# A Three-Helix Minibinder on a PEGA Domain-Containing Protein

## The starting design and how it sat

The target was a PEGA domain-containing protein from Cytophagales, possibly one domain of a longer chain. The binder was a minibinder of 86 residues. All structures and outcomes here are computed, not measured: each effect on binding was judged from how a structure prediction model rated the interface.

Target sequence: MRRLVLLFLLASASSALAYDSGIAVQTEKGTTMQVYVNGKLYNKQPGKFVRVRSAPGLFHLEVKVLNPWNKQWYLVRKDIRVDKGFEFQYKVVFVNKTRPELRKVNQYPVYSRYFLNPSLYNKHPIT

Starting binder sequence: DNLSKKQAKDLKKVVKEAAEIIIELKKNGESKKTIKKNIKKLKKLVRAAINADDEDEFMMTILKLEELVHDMEQLLKELKEKKASQ

Computed backbone of the complex, before any changes:
């Protein structure tokens, strides 16, 4: 009985550790975005910041971003690699009035105690 | 100003962590100039969090506070390693 409960707890902890990486996406001031990862929308309301936990691996990042000049929505896509134990941080920038780009702006290790606060992430991890 | 209970809790937690590391930096002999610089950064980010226009700006500011805590943790680690090698 105790061995089965212990195995269940250890398996549960191992599953939690499978999401030991992360992706953060932000916009410039004055605009807003919706973020898709592997085709799944992570912020139903457009916003300026989306932060999600993930497994390490390859992800298809797609951002629908509002052009602040003509008020039209633009799409920008990037295949990204997220390393184990890191949060990879991206920013959507308009390099001119009609061309958005996704730029990697930072990566931070997630094993510090400050990255263990689940309330600071969107609730649905990337699988 | 008008932070939610959840926002205030999250902010207080990160600020407490930052303050604890600043105390440890002082104890381990970090320069007064560096201590003042990090306190100034901390105060600026706390003000930005309190004055955030929306939840997204609040969360981005919390991320910057988390980054400050991490950077100070690395500084403390390096300081302790230098002392241990002397």

In the starting model, the binder met the target with its first and third helices and the loop just before the third. The center of helix 3 lay over the target's strands. There, binder residues Met59, Met60 and Leu63 packed against target Phe49, while Ile62 and Met59 reached target Leu120. Charged side chains framed this greasy center: Asp54 in the loop and Glu57 on helix 3 paired with target Lys48, Glu66 paired with target Arg51, and Glu17 on helix 1 paired with target Arg113. Further along helix 3, Glu67 hydrogen-bonded to target Gln89 and packed on target Tyr108, and His70 lay against target Tyr108 and Pro109. On helix 1, Lys6 and Asp10 hydrogen-bonded at target Ser119.

This design was the first parent. Each candidate below changed the parent of its moment.

## Candidate 1: I62F

Ile62, on helix 3, packed on target Leu120. The edit replaced it with phenylalanine, also greasy but larger and aromatic.

The predicted effect was negative, and the parent kept Ile62. The model gave no reliable placement for Phe62, so its contacts could not be read. The larger ring may have fitted poorly beside Leu120.

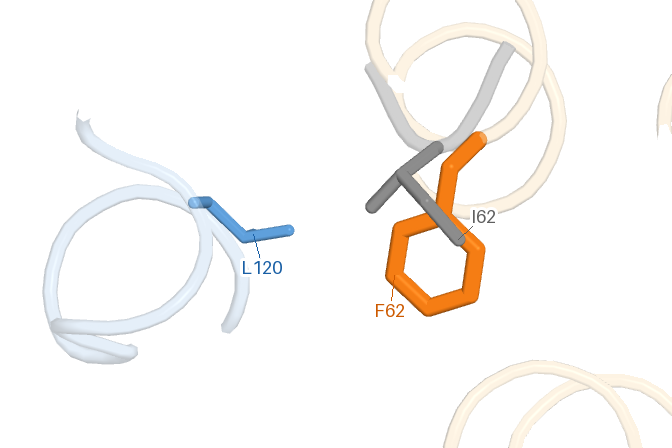
I62F beside target Leu120, with the old side chain in gray, the new one in orange and the target's residue in blue. These views use one predicted model apiece and draw its polar contacts as dashes; the text goes by what most predictions agree on, which may be fewer bonds.

## Candidate 2: E20D, D56N and I62T

Three edits came together. Glu20 on helix 1 had no lasting contact with the target. Asp56, at the start of helix 3, packed on target Gly47, Lys48 and Phe49, and its side chain hydrogen-bonded to the backbone of Lys48. Ile62 packed on target Leu120.

The predicted effect was strongly negative, so none of the three was carried forward. No dependable pose emerged, and the edits could not be told apart. One plausible contributor was D56N, which removed a negative charge next to a lysine.

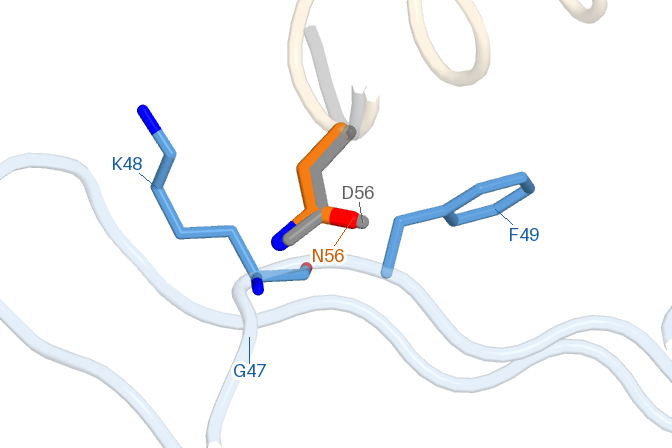
D56N laid onto the earlier design's pose, with target Gly47, Lys48 and Phe49.

## Candidate 3: M59L and M60I

Both edits fell at the greasy center of helix 3. Met59 packed on target Phe49 and Leu120, and Met60 on target Phe49. Each flexible methionine gave way to a branched side chain that was still greasy.

The predicted effect was positive, and both edits entered the parent. Leu59 kept Phe49 but no longer packed on Leu120, while Ile60 held Phe49 and added target Gln26. The unchanged Leu63 also came to pack on target Gln89. Stiffer greasy side chains probably suited this surface, though the pair was never separated.

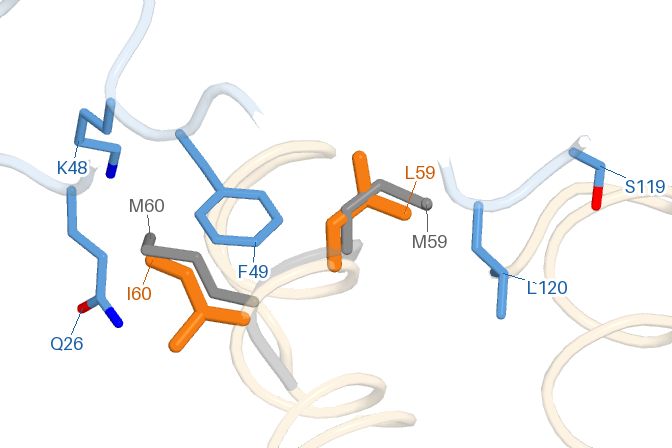
M59L and M60I with target Gln26, Lys48, Phe49, Ser119 and Leu120.

## Candidate 4: I60V, L63F and D71G

Ile60 packed on target Gln26 and Phe49, and Leu63 on target Phe49 and Gln89. Asp71, further along helix 3, hydrogen-bonded to target Tyr108 and packed on it. The edits trimmed the first, put an aromatic ring at the second and stripped the third of its side chain.

For this trio the predicted effect was strongly negative, and the parent was unchanged. The interface could not be modelled with confidence, so the blame cannot be divided. D71G may have contributed, since glycine has no side chain with which to bond to Tyr108.

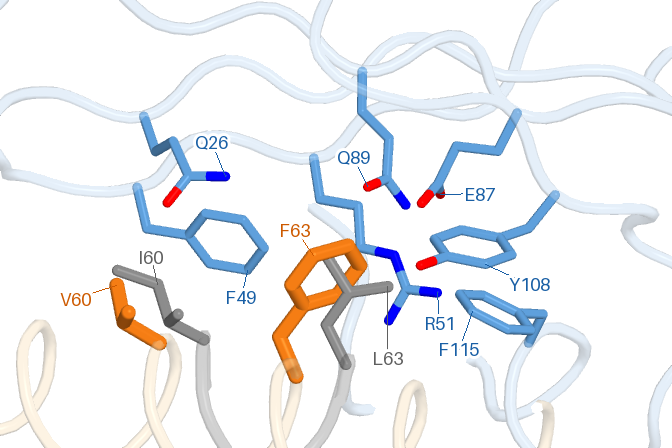
I60V and L63F with target Gln26, Phe49, Arg51, Glu87, Gln89, Tyr108 and Phe115.

## Candidate 5: D54E, L63P and E67I

Asp54, in the loop before helix 3, formed a salt bridge with target Lys48. Leu63 packed on target Phe49 and Gln89. Glu67 hydrogen-bonded to target Gln89 and packed on target Tyr108. The edits lengthened the acid, placed a proline within the helix and swapped a charged side chain for a greasy one.

Again the predicted effect was strongly negative, and nothing was kept. The new contacts remained uncertain. Proline is a poor fit inside a helix, so L63P was a likely contributor, but the set does not isolate it.

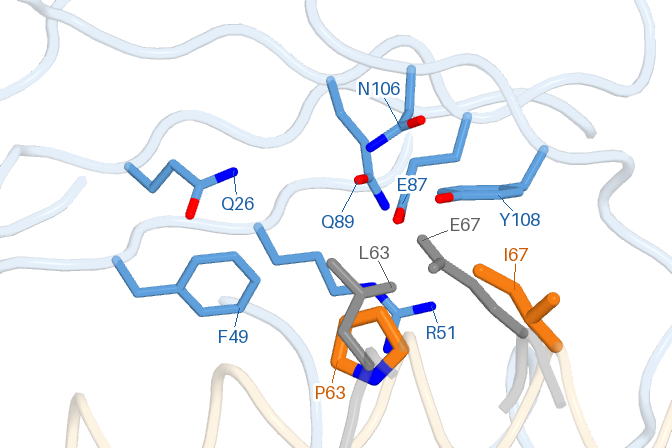
L63P and E67I with target Gln26, Phe49, Arg51, Glu87, Gln89, Asn106 and Tyr108.

## Candidate 6: L63I

Here Leu63 changed alone. It packed on target Phe49 and Gln89, and isoleucine offered the same size and greasiness in a different shape.

Small as the edit looks, its predicted effect was strongly negative, and Leu63 stayed. The model did not commit to a pose for Ile63. Because size and polarity barely changed, the likely issue was shape: isoleucine branches right beside the backbone, and leucine does not.

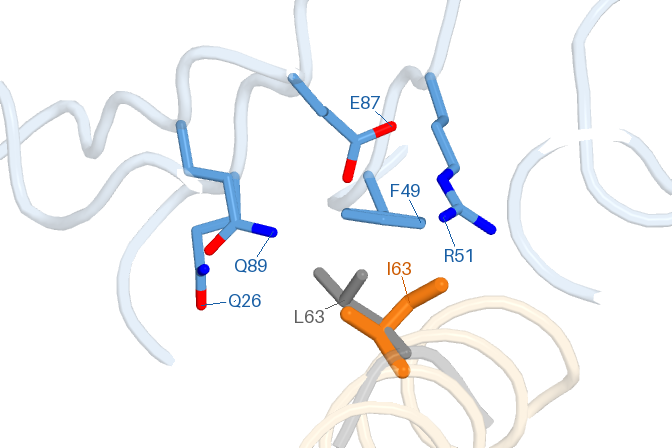
L63I with target Gln26, Phe49, Arg51, Glu87 and Gln89.

## Candidate 7: D10E and D56Q

Asp10, on helix 1, now sat only at the edge of contact with target Asn117, Ser119 and Leu120. Asp56 still packed on target Gly47, Lys48 and Phe49, with its side chain hydrogen-bonded to the backbone of Lys48. The first edit lengthened an acid; the second replaced an acid with a longer, neutral amide.

The pair had a strongly negative predicted effect and was dropped. No trustworthy contacts could be read for either new residue. The loss of charge at position 56, close to Lys48, may have mattered, but D10E cannot be excluded.

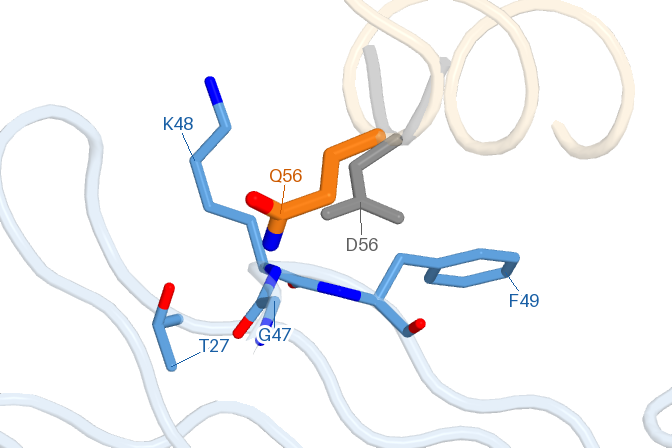
D56Q laid onto the earlier design's pose, with target Thr27, Gly47, Lys48 and Phe49.

## Candidate 8: K13Y, D54E and L63F

Lys13, on helix 1, made no lasting contact with the target. Asp54 held its salt bridge with target Lys48, and Leu63 packed on target Phe49 and Gln89. The edits brought in a tyrosine, a longer acid and a phenylalanine.

The predicted effect was strongly negative, leaving the parent as it was. With no clear pose, the result belongs to the set as a whole. The bulk of Phe63 was one possible problem, at a position where even isoleucine had been disfavored.

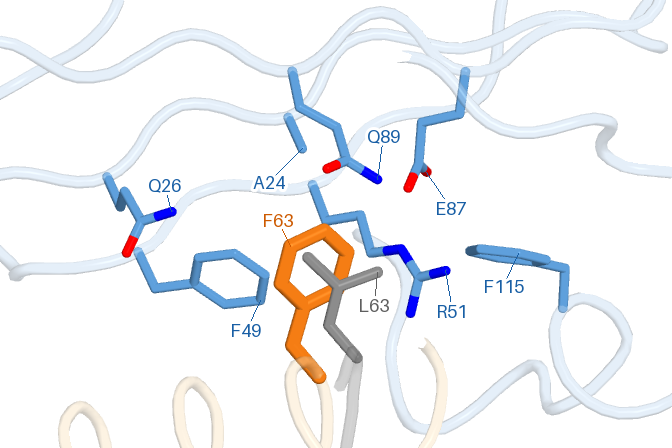
L63F with target Ala24, Gln26, Phe49, Arg51, Glu87, Gln89 and Phe115.

## Candidate 9: D54Y

This candidate tested Asp54 by itself, replacing the partner of target Lys48 with a large aromatic residue.

The predicted effect was strongly negative, and Asp54 remained. Tyr54 could not be placed reliably. The simplest reading is that a neutral tyrosine could not replace the acid's charge pairing with Lys48.

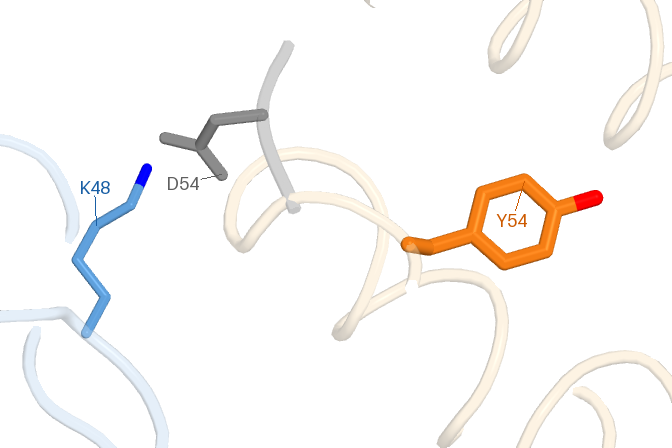
D54Y laid onto the earlier design's pose, with target Lys48.

## Candidate 10: E67N

Glu67 hydrogen-bonded to target Gln89 and packed on target Tyr108. Asparagine is shorter and carries no charge, but it can still hydrogen-bond.

The predicted effect was strongly positive, and N67 joined the parent. Asn67 kept both the bond to Gln89 and the packing on Tyr108. Elsewhere, Lys6 packed on target Ser119, Glu17 hydrogen-bonded to target Tyr114 and Leu59 regained target Leu120, while Glu57 no longer packed on target Lys48. A neutral polar group may have suited the neutral Gln89 and Tyr108 better than a charge, though the contacts alone do not account for so large a gain.

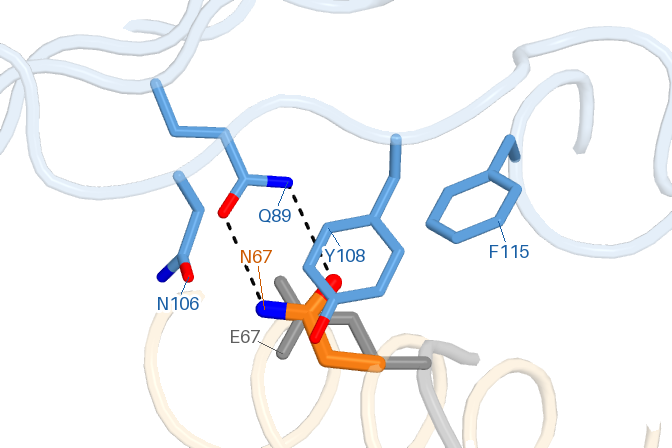
E67N with target Gln89, Asn106, Tyr108 and Phe115.

## Candidate 11: K6R

Lys6, near the start of helix 1, packed on target Ser119. Arginine kept the positive charge on a bulkier group.

The predicted effect was neutral, and the parent kept Lys6. Arg6 only grazed Ser119, while Glu57 came to pack on target Lys29. With the charge unchanged at a lightly engaged position, little difference was to be expected.

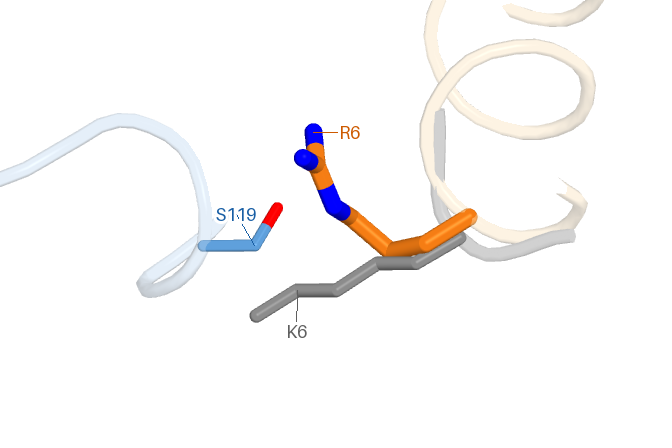
K6R with target Ser119.

## Candidate 12: D54I and D56N

Asp54 made its salt bridge with target Lys48. Asp56 packed on target Lys48 and Phe49, its side chain hydrogen-bonded to the backbone of Lys48. Both edits removed a negative charge.

Together they had a strongly negative predicted effect, and neither was adopted. The model reached no firm placement. Losing two acids around one lysine probably weakened the predicted attraction there.

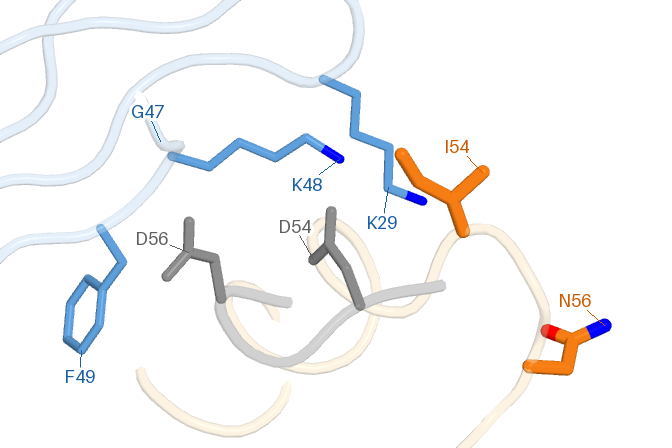
D54I and D56N laid onto the earlier design's pose, with target Lys29, Gly47, Lys48 and Phe49.

## Candidate 13: H70F

His70, toward the end of helix 3, packed on target Tyr108 and Pro109. Phenylalanine offered another flat ring, without the polar nitrogens.

The predicted effect was neutral, so His70 stayed. Phe70 packed on the same two target residues, and Glu57 again packed on target Lys48. Both side chains are aromatic, which probably explains why the swap changed so little.

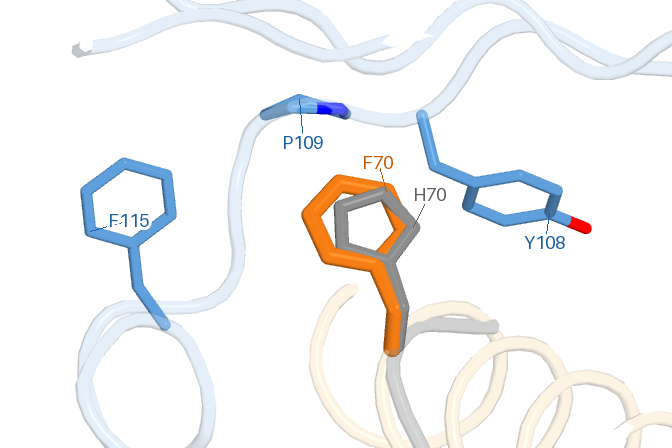
H70F with target Tyr108, Pro109 and Phe115.

## Candidate 14: K13A, E17L and N67M

Lys13 had no lasting target contact. Glu17 hydrogen-bonded to target Tyr114 and packed on it. Asn67 hydrogen-bonded to target Gln89 and packed on target Tyr108. All three edits put in greasy side chains.

The predicted effect was negative, and the parent held. Ala13 touched nothing lasting. Leu17 packed on target Arg113 and Tyr114, and Met67 still packed on Tyr108 but lost its bond to Gln89. There were small gains elsewhere, at Lys6, Glu57 and Val69. The lost hydrogen bonds at 17 and 67 may have outweighed the added greasy contact.

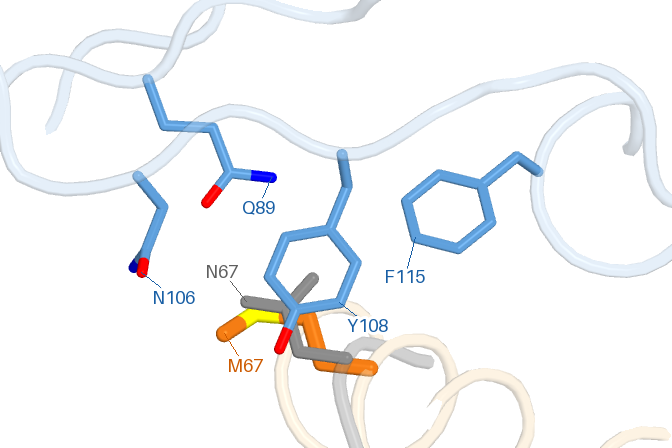
N67M with target Gln89, Asn106, Tyr108 and Phe115.

## Candidate 15: D54A

Asp54 was again edited alone, its salt bridge with target Lys48 giving way to alanine's small, neutral side chain.

The predicted effect was strongly negative, and Asp54 was retained. Ala54 made no lasting contact. Ile50 gained packing on target Leu120, but Lys6 lost its packing on target Ser119, and Asp10 lost hydrogen bonds to target Asn117 and Ser119. The missing charge pair was the likeliest cause.

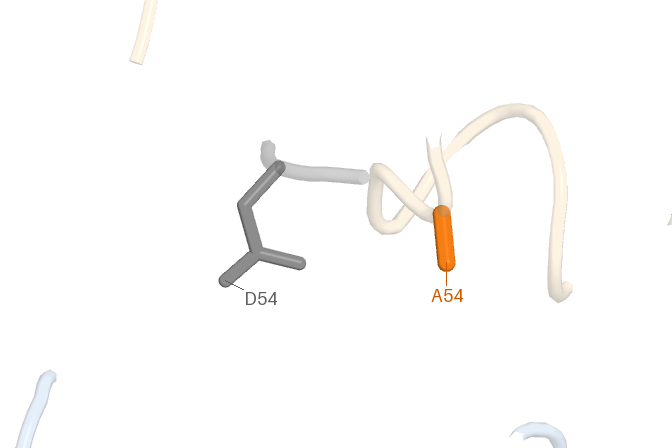
D54A, with the old binder laid onto the new pose and no target residue close enough to be drawn.

## Candidate 16: L63M, V69A and H70F

Leu63 packed on target Phe49 and Gln89. Val69 had no lasting contact, and His70 packed on target Tyr108 and Pro109. The edits brought in a longer unbranched side chain, a smaller one and an aromatic ring.

The predicted effect was positive, and all three entered the parent. Met63 packed on target Phe49, Arg51 and Gln89. Ala69 packed on target Tyr114, and Phe70 spread over target Tyr108, Pro109, Ser112, Tyr114 and Phe115. Lys6 now hydrogen-bonded to target Ser119 instead of packing on it, and Ile21 reached Tyr114, while Glu17 lost its hydrogen bond there. H70F had been neutral alone, so the gain may have come from the wider greasy contact of the set.

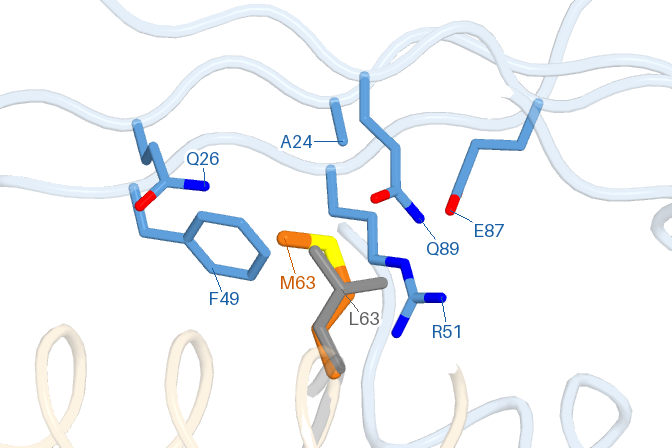
L63M with target Ala24, Gln26, Phe49, Arg51, Glu87 and Gln89.

## The final design

The last candidate was the overall best. It carried M59L, M60I, L63M, E67N, V69A and H70F, and its predicted effect relative to the starting design was strongly positive.

Final binder sequence: DNLSKKQAKDLKKVVKEAAEIIIELKKNGESKKTIKKNIKKLKKLVRAAINADDEDEFLITIMKLENLAFDMEQLLKELKEKKASQ

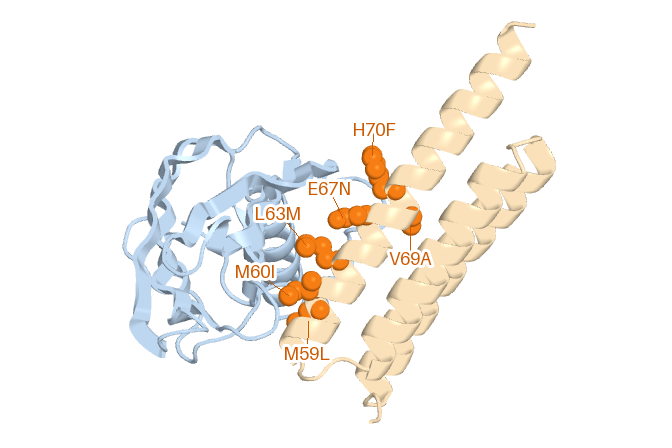
The whole final complex, with the target in pale blue, the binder in pale orange and the side chains that differ from the start as orange spheres.

## What this target wants from a binder

The predictions favor an acid at binder position 54, facing target Lys48. Tyrosine and alanine were each strongly disfavored there on their own. Glutamate appeared only in mixed sets that did poorly, so its own effect is unknown. Aspartate also looks the safer choice at 56, although its replacements were never tested alone.

The center of helix 3 calls for greasy side chains shaped to target Phe49 and Leu120. Leucine at 59 and isoleucine at 60 were favored as a pair. Position 62 preferred isoleucine to phenylalanine. Position 63 was exacting: leucine served well, isoleucine alone did not, and methionine appeared in a favored set. Proline and phenylalanine are best avoided there, with the caution that both were tried only in company.

At 67, a neutral side chain that can hydrogen-bond to target Gln89 while resting on target Tyr108 was strongly favored over glutamate. The greasy replacements failed only within sets. At 70, an aromatic ring suits target Tyr108 and Pro109, and phenylalanine may pay off when its neighbors let it reach Tyr114 and Phe115. Position 6 tolerated either lysine or arginine.